# Designing a minibinder against SigV

The target was the RNA polymerase sigma factor SigV from Lachnospiraceae.

Target sequence: MELEILVRKAKRGDKDAFLELMLSHKEYLYRTAYLYTRNQELACDAVQECIIKSMESIDKLKKPEFFKSWITRILINCALGELRKNKKYVQEPEWDTAERAAEETLSREEKMDLYQAIDRLDYPYKVIIIQKYFFDYKLQEIAALLDMPLGTVKVYHSRAKEKLKNYLTAE

Starting binder sequence: SDDDDDEKARREIKISIIILQEILKRKNLSKPVRYFTKKFIRRLREALETGKNLEYMAAAGKIIIKWLEDAIQ

The two are predicted to dock like this:
């Protein structure tokens, strides 16, 4: 089923079409939530909230081709909301990553340092870094995602990189 | 009519809770899936208790059950 056809049906209240949209994006939604929350339970909470909120508001999606950016915005807001509600439960990733990150160029400690530095970034810096470098978004796409002018996103991108550099070099 | 829609939604939510509780009885349910299922049952119970968003929560119940069935295949 083509995405735009499913989106048009879902906008008109077709629950089977909406279900298909959610199932076809299942892995993407969870992985995205997990990158923001770094916690399996908070990622699950964010995905559930995203499904509920998107079902309530899909009739407000202006064009079907914007579905992925639209659902991503809702998911990120849900994930950041879960983090705000659960700051006291910010976990060490140790027992989630007790064994190992997949082999890569970075050690386990270097990956933890990077993720901890990203976790310190506030909105919108965290969104810019995650979407740019983990999902290969262009800054124009991030500007649309955040509903910000491209020039503003360029400035924030530069600031976000500087903040990361400072966090990583400070220890 | 509105009362009838609410009562239909409540019935669907209760059925979804029963189905989700049966999913929790499965032997090979992973810890993340078990957490997800328990959390959603709590959301459904909260909807019944508050009476808010009953129709949306009834629809979400059907969707989440299918999501879970897909995840545990």
């Amino acid at each position: 089923m083509e995405l735009e056809i499913l989106v048009r049906k879902a906008k008109r209240g077709d629950k089977d079409a909406f279900l298909e949209l959610m199932l076809s994006h299942k892995e993407y939604l969870y992985r995205t939530a997990y990158l923001y929350t770094r916690n399996q339970e908070l990622a699950c909470d964010a995905v559930q909230e995203c499904i509920i909120k998107s079902m309530e508001s899909i009739d407000k999606l202006k064009k079907p081709e914007f579905f992925k950016s639209w659902i991503t915005r809702i998911l990120i807001n849900c994930a950041l909301g879960e983090l705000r509600k659960n700051k006291k439960y910010v976990q060490e990733p140790e027992w989630d990553t007790a064994e190992r990150a997949a082999e890569e160029t970075l050690s386990r400690e270097e990956k933890m340092d990077l993720y901890q530095a990203i976790d310190r970034l506030d909105y919108p810096y965290k969104v810019i870094i995650i979407q740019k470098y983990f999902f290969d978004y262009k800054l124009q796409e991030i500007a649309a995602l955040l509903d910000m002018p491209l020039g503003t996103v360029k400035v924030y991108h530069s600031r976000a990189k500087e903040k990361l550099k400072n966090y990583l070099t400070a220890e | 009519s509105d009362d009838d829609d609410d009562e239909k939604a409540r019935r669907e939510i209760k059925i979804s809770i029963i189905i989700l509780q049966e999913i929790l009885k499965r032997k090979n349910l992973s810890k993340p899936v078990r957490y997800f299922t328990k959390k959603f049952i709590r959301r459904l119970r909260e909807a019944l208790e508050t009476g808010k968003n009953l129709e949306y929560m009834a629809a979400a119940g059907k969707i989440i059950i299918k999501w879970l069935e897909d995840a545990i295949q």

All structures and outcomes here are computed predictions of the interface, and none was checked by experiment.

## Round 1: K39->E and F40->S

Replacing K39 and F40 in binder helix 2 gave a lower predicted affinity than the starting design, which remained the parent sequence. K39 had formed a salt bridge with target D45, and F40 had rested against target Q48. The variant could not be placed reliably. Glutamate probably repelled D45, while serine offered little packing surface, but the two effects were not separated.

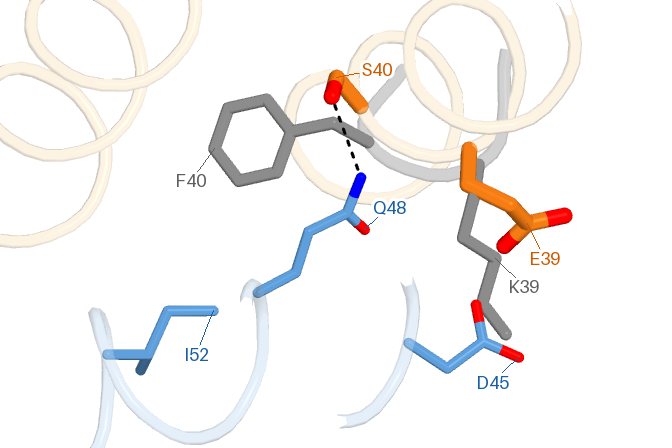
K39->E and F40->S near target D45, Q48 and I52, with old side chains gray, new ones orange and target residues blue. Only one of the repeated predictions is pictured each time, with dashes for its possible hydrogen bonds; a bond that most other predictions lack is treated as absent in the text.

## Round 2: R42->E and A59->L

This pair came out ahead in the prediction and became the parent sequence. In helix 3, L59 kept alanine's partners, target K15 and M55, and plausibly covered them more fully. Position 42 had no lasting target contact before or after. Elsewhere, binder N53 gained a hydrogen bond to target E56, while binder K39 lost its salt bridge. Neither replacement was tested alone.

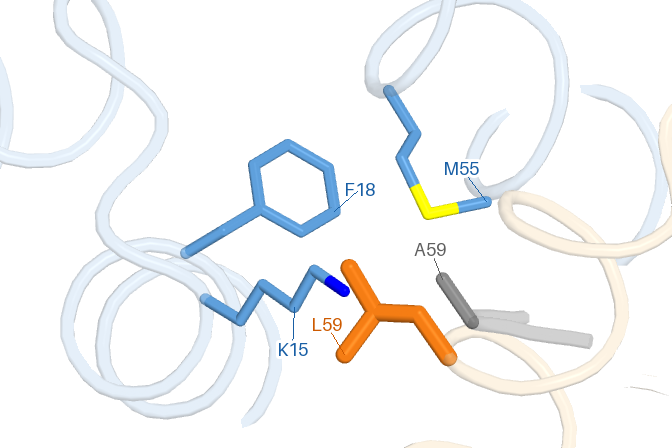
A59->L beside target K15, F18 and M55.

## Round 3: P32->L, F40->N, Y56->I and K66->N

Predicted affinity was far lower with these four replacements, and they were discarded. In the parent sequence, P32 and F40 lay against target Q40 and Q48, respectively. On helix 3, Y56 covered target M55 and E56, and K66 met target L19 and L23. With both helices altered and no trustworthy model of the complex, the loss could not be traced to one position.

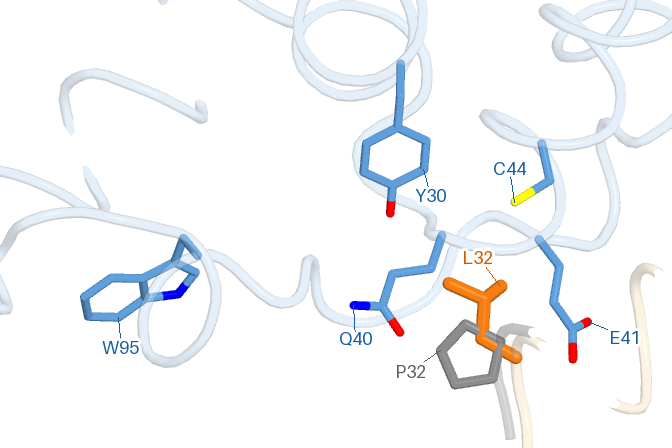
P32->L among target Y30, Q40, E41, C44 and W95.

## Round 4: A60->I and I63->N

These helix 3 replacements came out far behind in the prediction, so the parent sequence stood. A60 had touched target M55, and I63 had sat in a hydrophobic patch formed by target F18, L19, M22 and I51. No dependable bound arrangement emerged. Asparagine would bury a polar amide there without obvious hydrogen bond partners, and isoleucine at 60 may have crowded the interface.

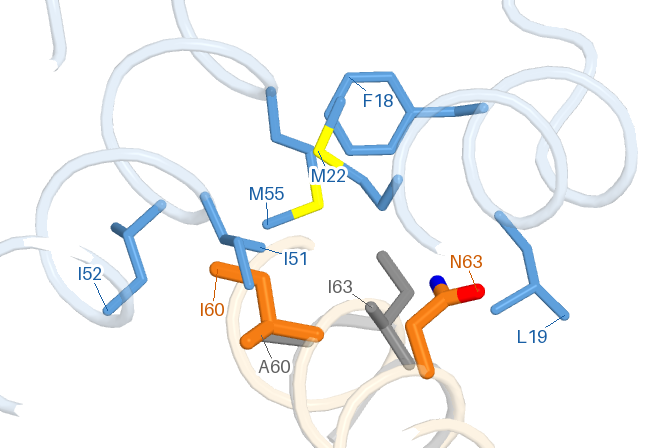
I63->N and A60->I, laid onto the parent sequence's pose, with target F18, L19, M22, I51, I52 and M55.

## Round 5: Y35->M and K66->R

The variant had a much lower predicted affinity and was dropped. Binder Y35 had lain across target E41, C44 and D45, hydrogen bonding to D45, while K66 had leaned on target L19 and L23. The new complex was too uncertain to read. Losing tyrosine's ring and hydroxyl was a plausible cause, although arginine's broader charged end may also have suited the leucines poorly.

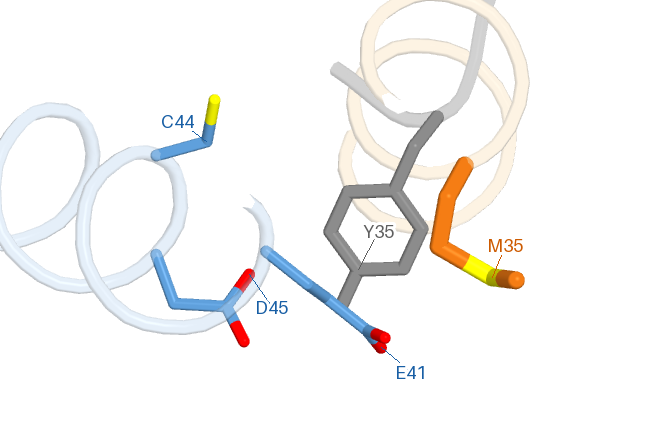
Y35->M facing target E41, C44 and D45.

## Round 6: F40->L and L59->V

Together, these replacements fell behind the parent sequence in the prediction and were not kept. L40 only grazed target Q48, against which phenylalanine had packed. V59 still reached target K15 and M55. Binder I64 gained contact with target I51, but binder N53 lost its hydrogen bond to target E56. Shorter reach at either replaced position could have loosened the fit.

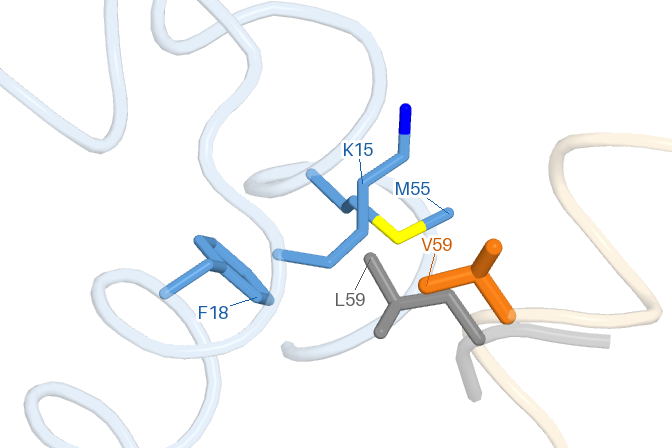
L59->V beside target K15, F18 and M55.

## Round 7: F40->S and W67->E

The prediction put this pair far behind, leaving the parent sequence unchanged. Binder W67 had spread its indole over target M22, K26, L29, V47 and I51, and F40 had met target Q48. The variant found no convincing position on the target. Glutamate probably could not replace that largely hydrophobic packing, even near a lysine, and serine may have added to the loss.

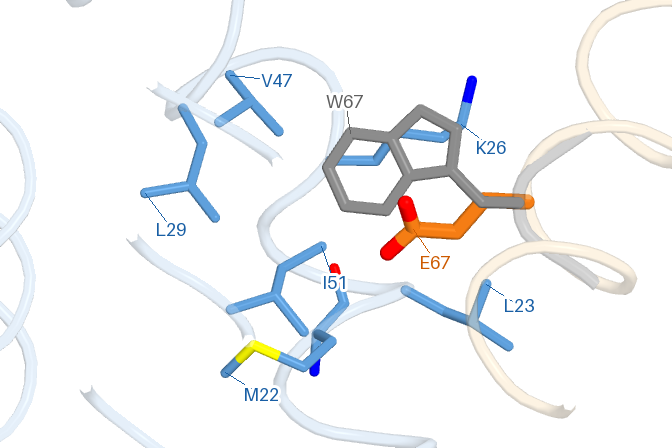
W67->E, laid onto the parent sequence's pose, with target M22, L23, K26, L29, V47 and I51.

## Round 8: R26->D and K39->R

Predicted affinity was higher, and both replacements entered the parent sequence. Binder K39 had been touching target D45 without a salt bridge; R39 kept the contact and restored the bridge. Arginine's longer reach and forked guanidinium group likely suited the carboxylate. Binder position 26, in a loop, made no persistent target contact in either form, although its charge reversal could have contributed indirectly.

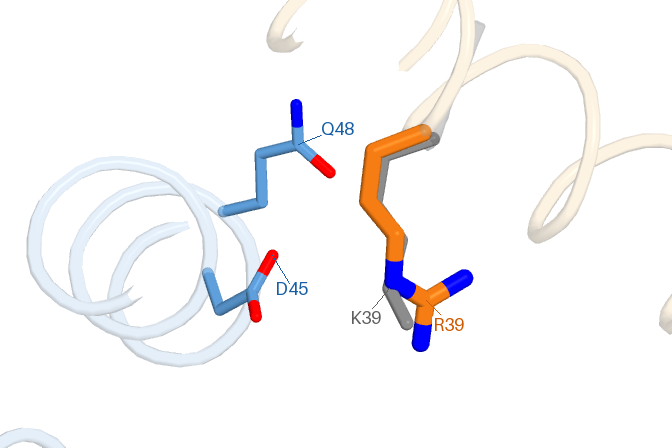
K39->R next to target D45 and Q48.

## Round 9: T37->A, F40->M, Y56->I and I72->L

This set came out ahead in the prediction and was carried forward whole. M40 retained packing against target Q48, and I56 against target M55 and E56, so neither contact required an aromatic ring. Binder positions 37 and 72 stayed off the interface. Binder F36 gained contact with target V47, and R39 with target Q48. Flexible methionine may have let helix 2 settle closer, but its share of the gain was not isolated.

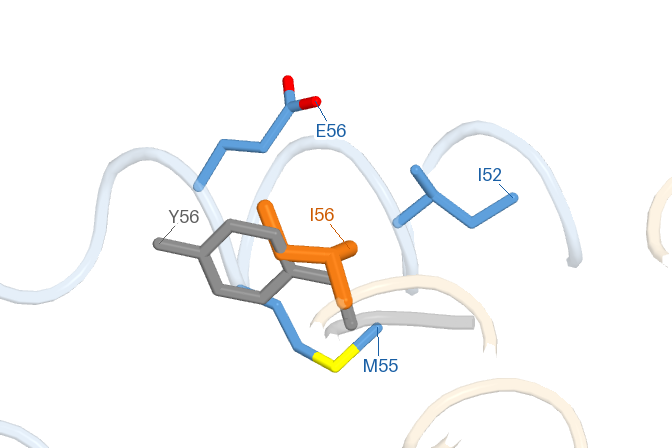
Y56->I near target I52, M55 and E56.

## Round 10: M57->L and A60->V

A far lower predicted affinity ruled out these helix 3 replacements. M57 had packed against target I52, whereas L57 held no stable contact. A60 had merely brushed target I52 and M55, while V60 pressed against target I51 and I52. The added contact may have been crowding, which would also fit the isoleucine variant of round 4. Losing methionine's reach was another possible cause.

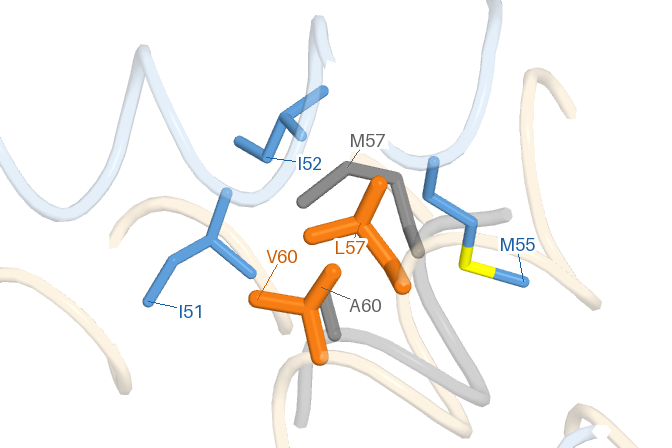
A60->V and M57->L opposite target I51, I52 and M55.

## Round 11: V33->L and I65->V

With these replacements, the design moved ahead in the prediction and became the parent sequence. Neither position 33 in helix 2 nor position 65 in helix 3 engaged the target consistently, before or after. Binder K66 even lost its contact with target L19. The contacts did not explain the gain.

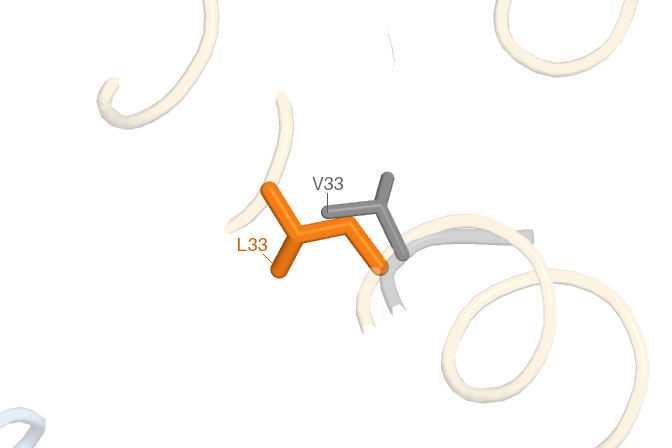
V33->L, with no target residue near enough to be drawn.

## Round 12: P32->V and F36->M

Predicted affinity was about unchanged, and the parent sequence was retained. V32 kept the contact with target Q40 and added target Y30. M36 preserved packing against target C44 and a backbone hydrogen bond with Q48, but lost phenylalanine's packing against target V47 and Q48. Binder W67 also lost touch with target I51. These changes may have cancelled, or each may have mattered little.

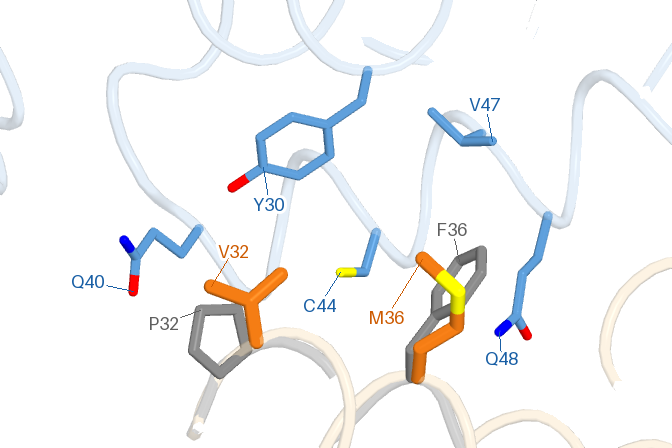
F36->M and P32->V with target Y30, Q40, C44, V47 and Q48.

## Round 13: A9->Y and D70->Q

This variant came out roughly level in the prediction and was not adopted. In helix 1, Y9 formed a hydrogen bond to target K15, where alanine had made no lasting contact. Binder E55 also gained packing and a salt bridge with that lysine. Meanwhile, neutral Q70 exchanged aspartate's salt bridge to target K26 for a hydrogen bond. Polar contacts compete with water, which may explain why the additions brought no clear net benefit.

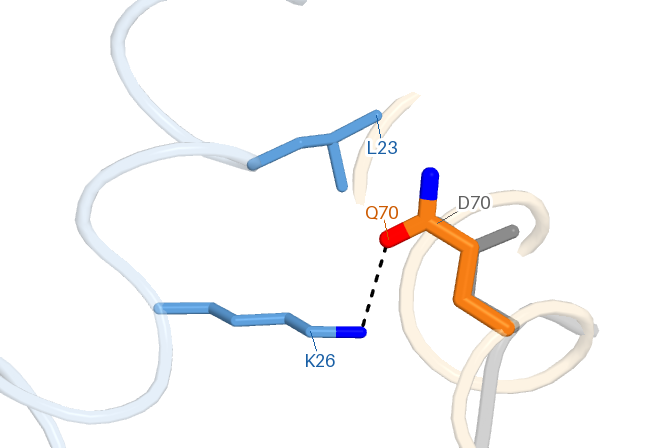
D70->Q beside target L23 and K26.

## Round 14: P32->V and N53->K

The prediction scarcely distinguished this pair from the parent sequence, which stayed in place. V32 again added target Y30 to proline's contact with target Q40. In a binder loop, K53 formed a salt bridge with target E56, which asparagine had only skimmed. The cost of ordering and desolvating a flexible lysine may have offset the attraction.

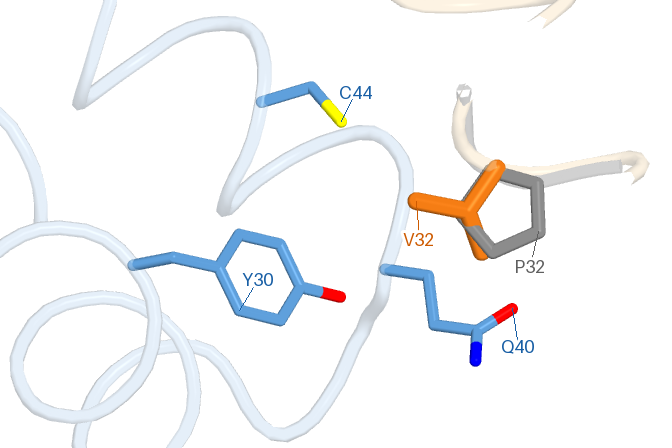
P32->V near target Y30, Q40 and C44.

## Round 15: Y35->R, R39->V, K62->L and I64->L

These replacements came out far behind in the prediction and were rejected. In the parent sequence, Y35 had hydrogen bonded to target D45, and R39 had formed a salt bridge with it. K62 had only fleeting contact with target L19, as had I64 with target Q48 and I51. No reliable complex was obtained. Replacing two partners of D45 at once was the likeliest cause, and the new arginine apparently could not compensate.

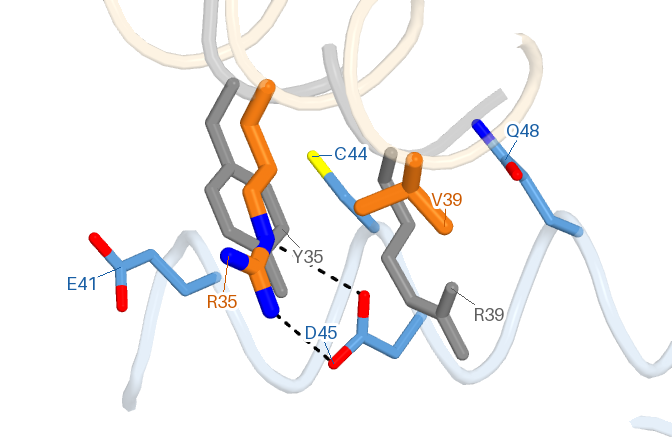
Y35->R and R39->V facing target E41, C44, D45 and Q48.

## The resulting design

The best design was the one from round 11, which came out far ahead of the start in the prediction. It carried R26->D, V33->L, T37->A, K39->R, F40->M, R42->E, Y56->I, A59->L, I65->V and I72->L.

Final binder sequence: SDDDDDEKARREIKISIIILQEILKDKNLSKPLRYFAKRMIERLREALETGKNLEIMALAGKIIVKWLEDALQ

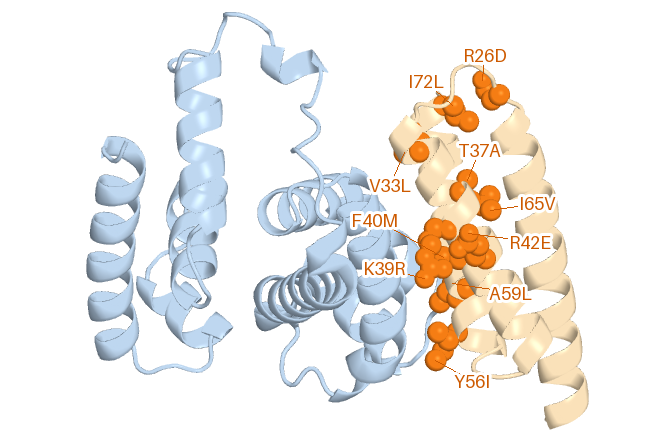
The final complex, with the target pale blue, the binder pale orange and side chains that differ from the start as orange spheres.

## What SigV wants from a binder

The predictions favored two helices with different chemistry, although every round combined replacements, so preferences at single positions remain inferences.

On helix 2, they favored hydrogen bond donors and positive charge facing the target's acidic stretch. Binder Y35 and R39 engaged target D45, while R43, never varied, held target D45, Q48 and E49. Around target Q48, sizeable nonpolar side chains, phenylalanine or methionine, suited binder positions 36 and 40.

On helix 3, they favored hydrophobic coverage: I56 and L59 over target M55, M57 against target I52, I63 in the patch around target F18, and W67 against target K26, V47 and I51. Binder position 60 fared best as a small alanine, and D70 paired with target K26 at the edge.

The predictions disfavored variants that put polar side chains at binder positions 40, 63 or 67, enlarged position 60, replaced Y35 or removed the positive charge at 39. Variants with extra polar contacts at the rim, from positions 9 or 53, showed no clear rise in predicted affinity.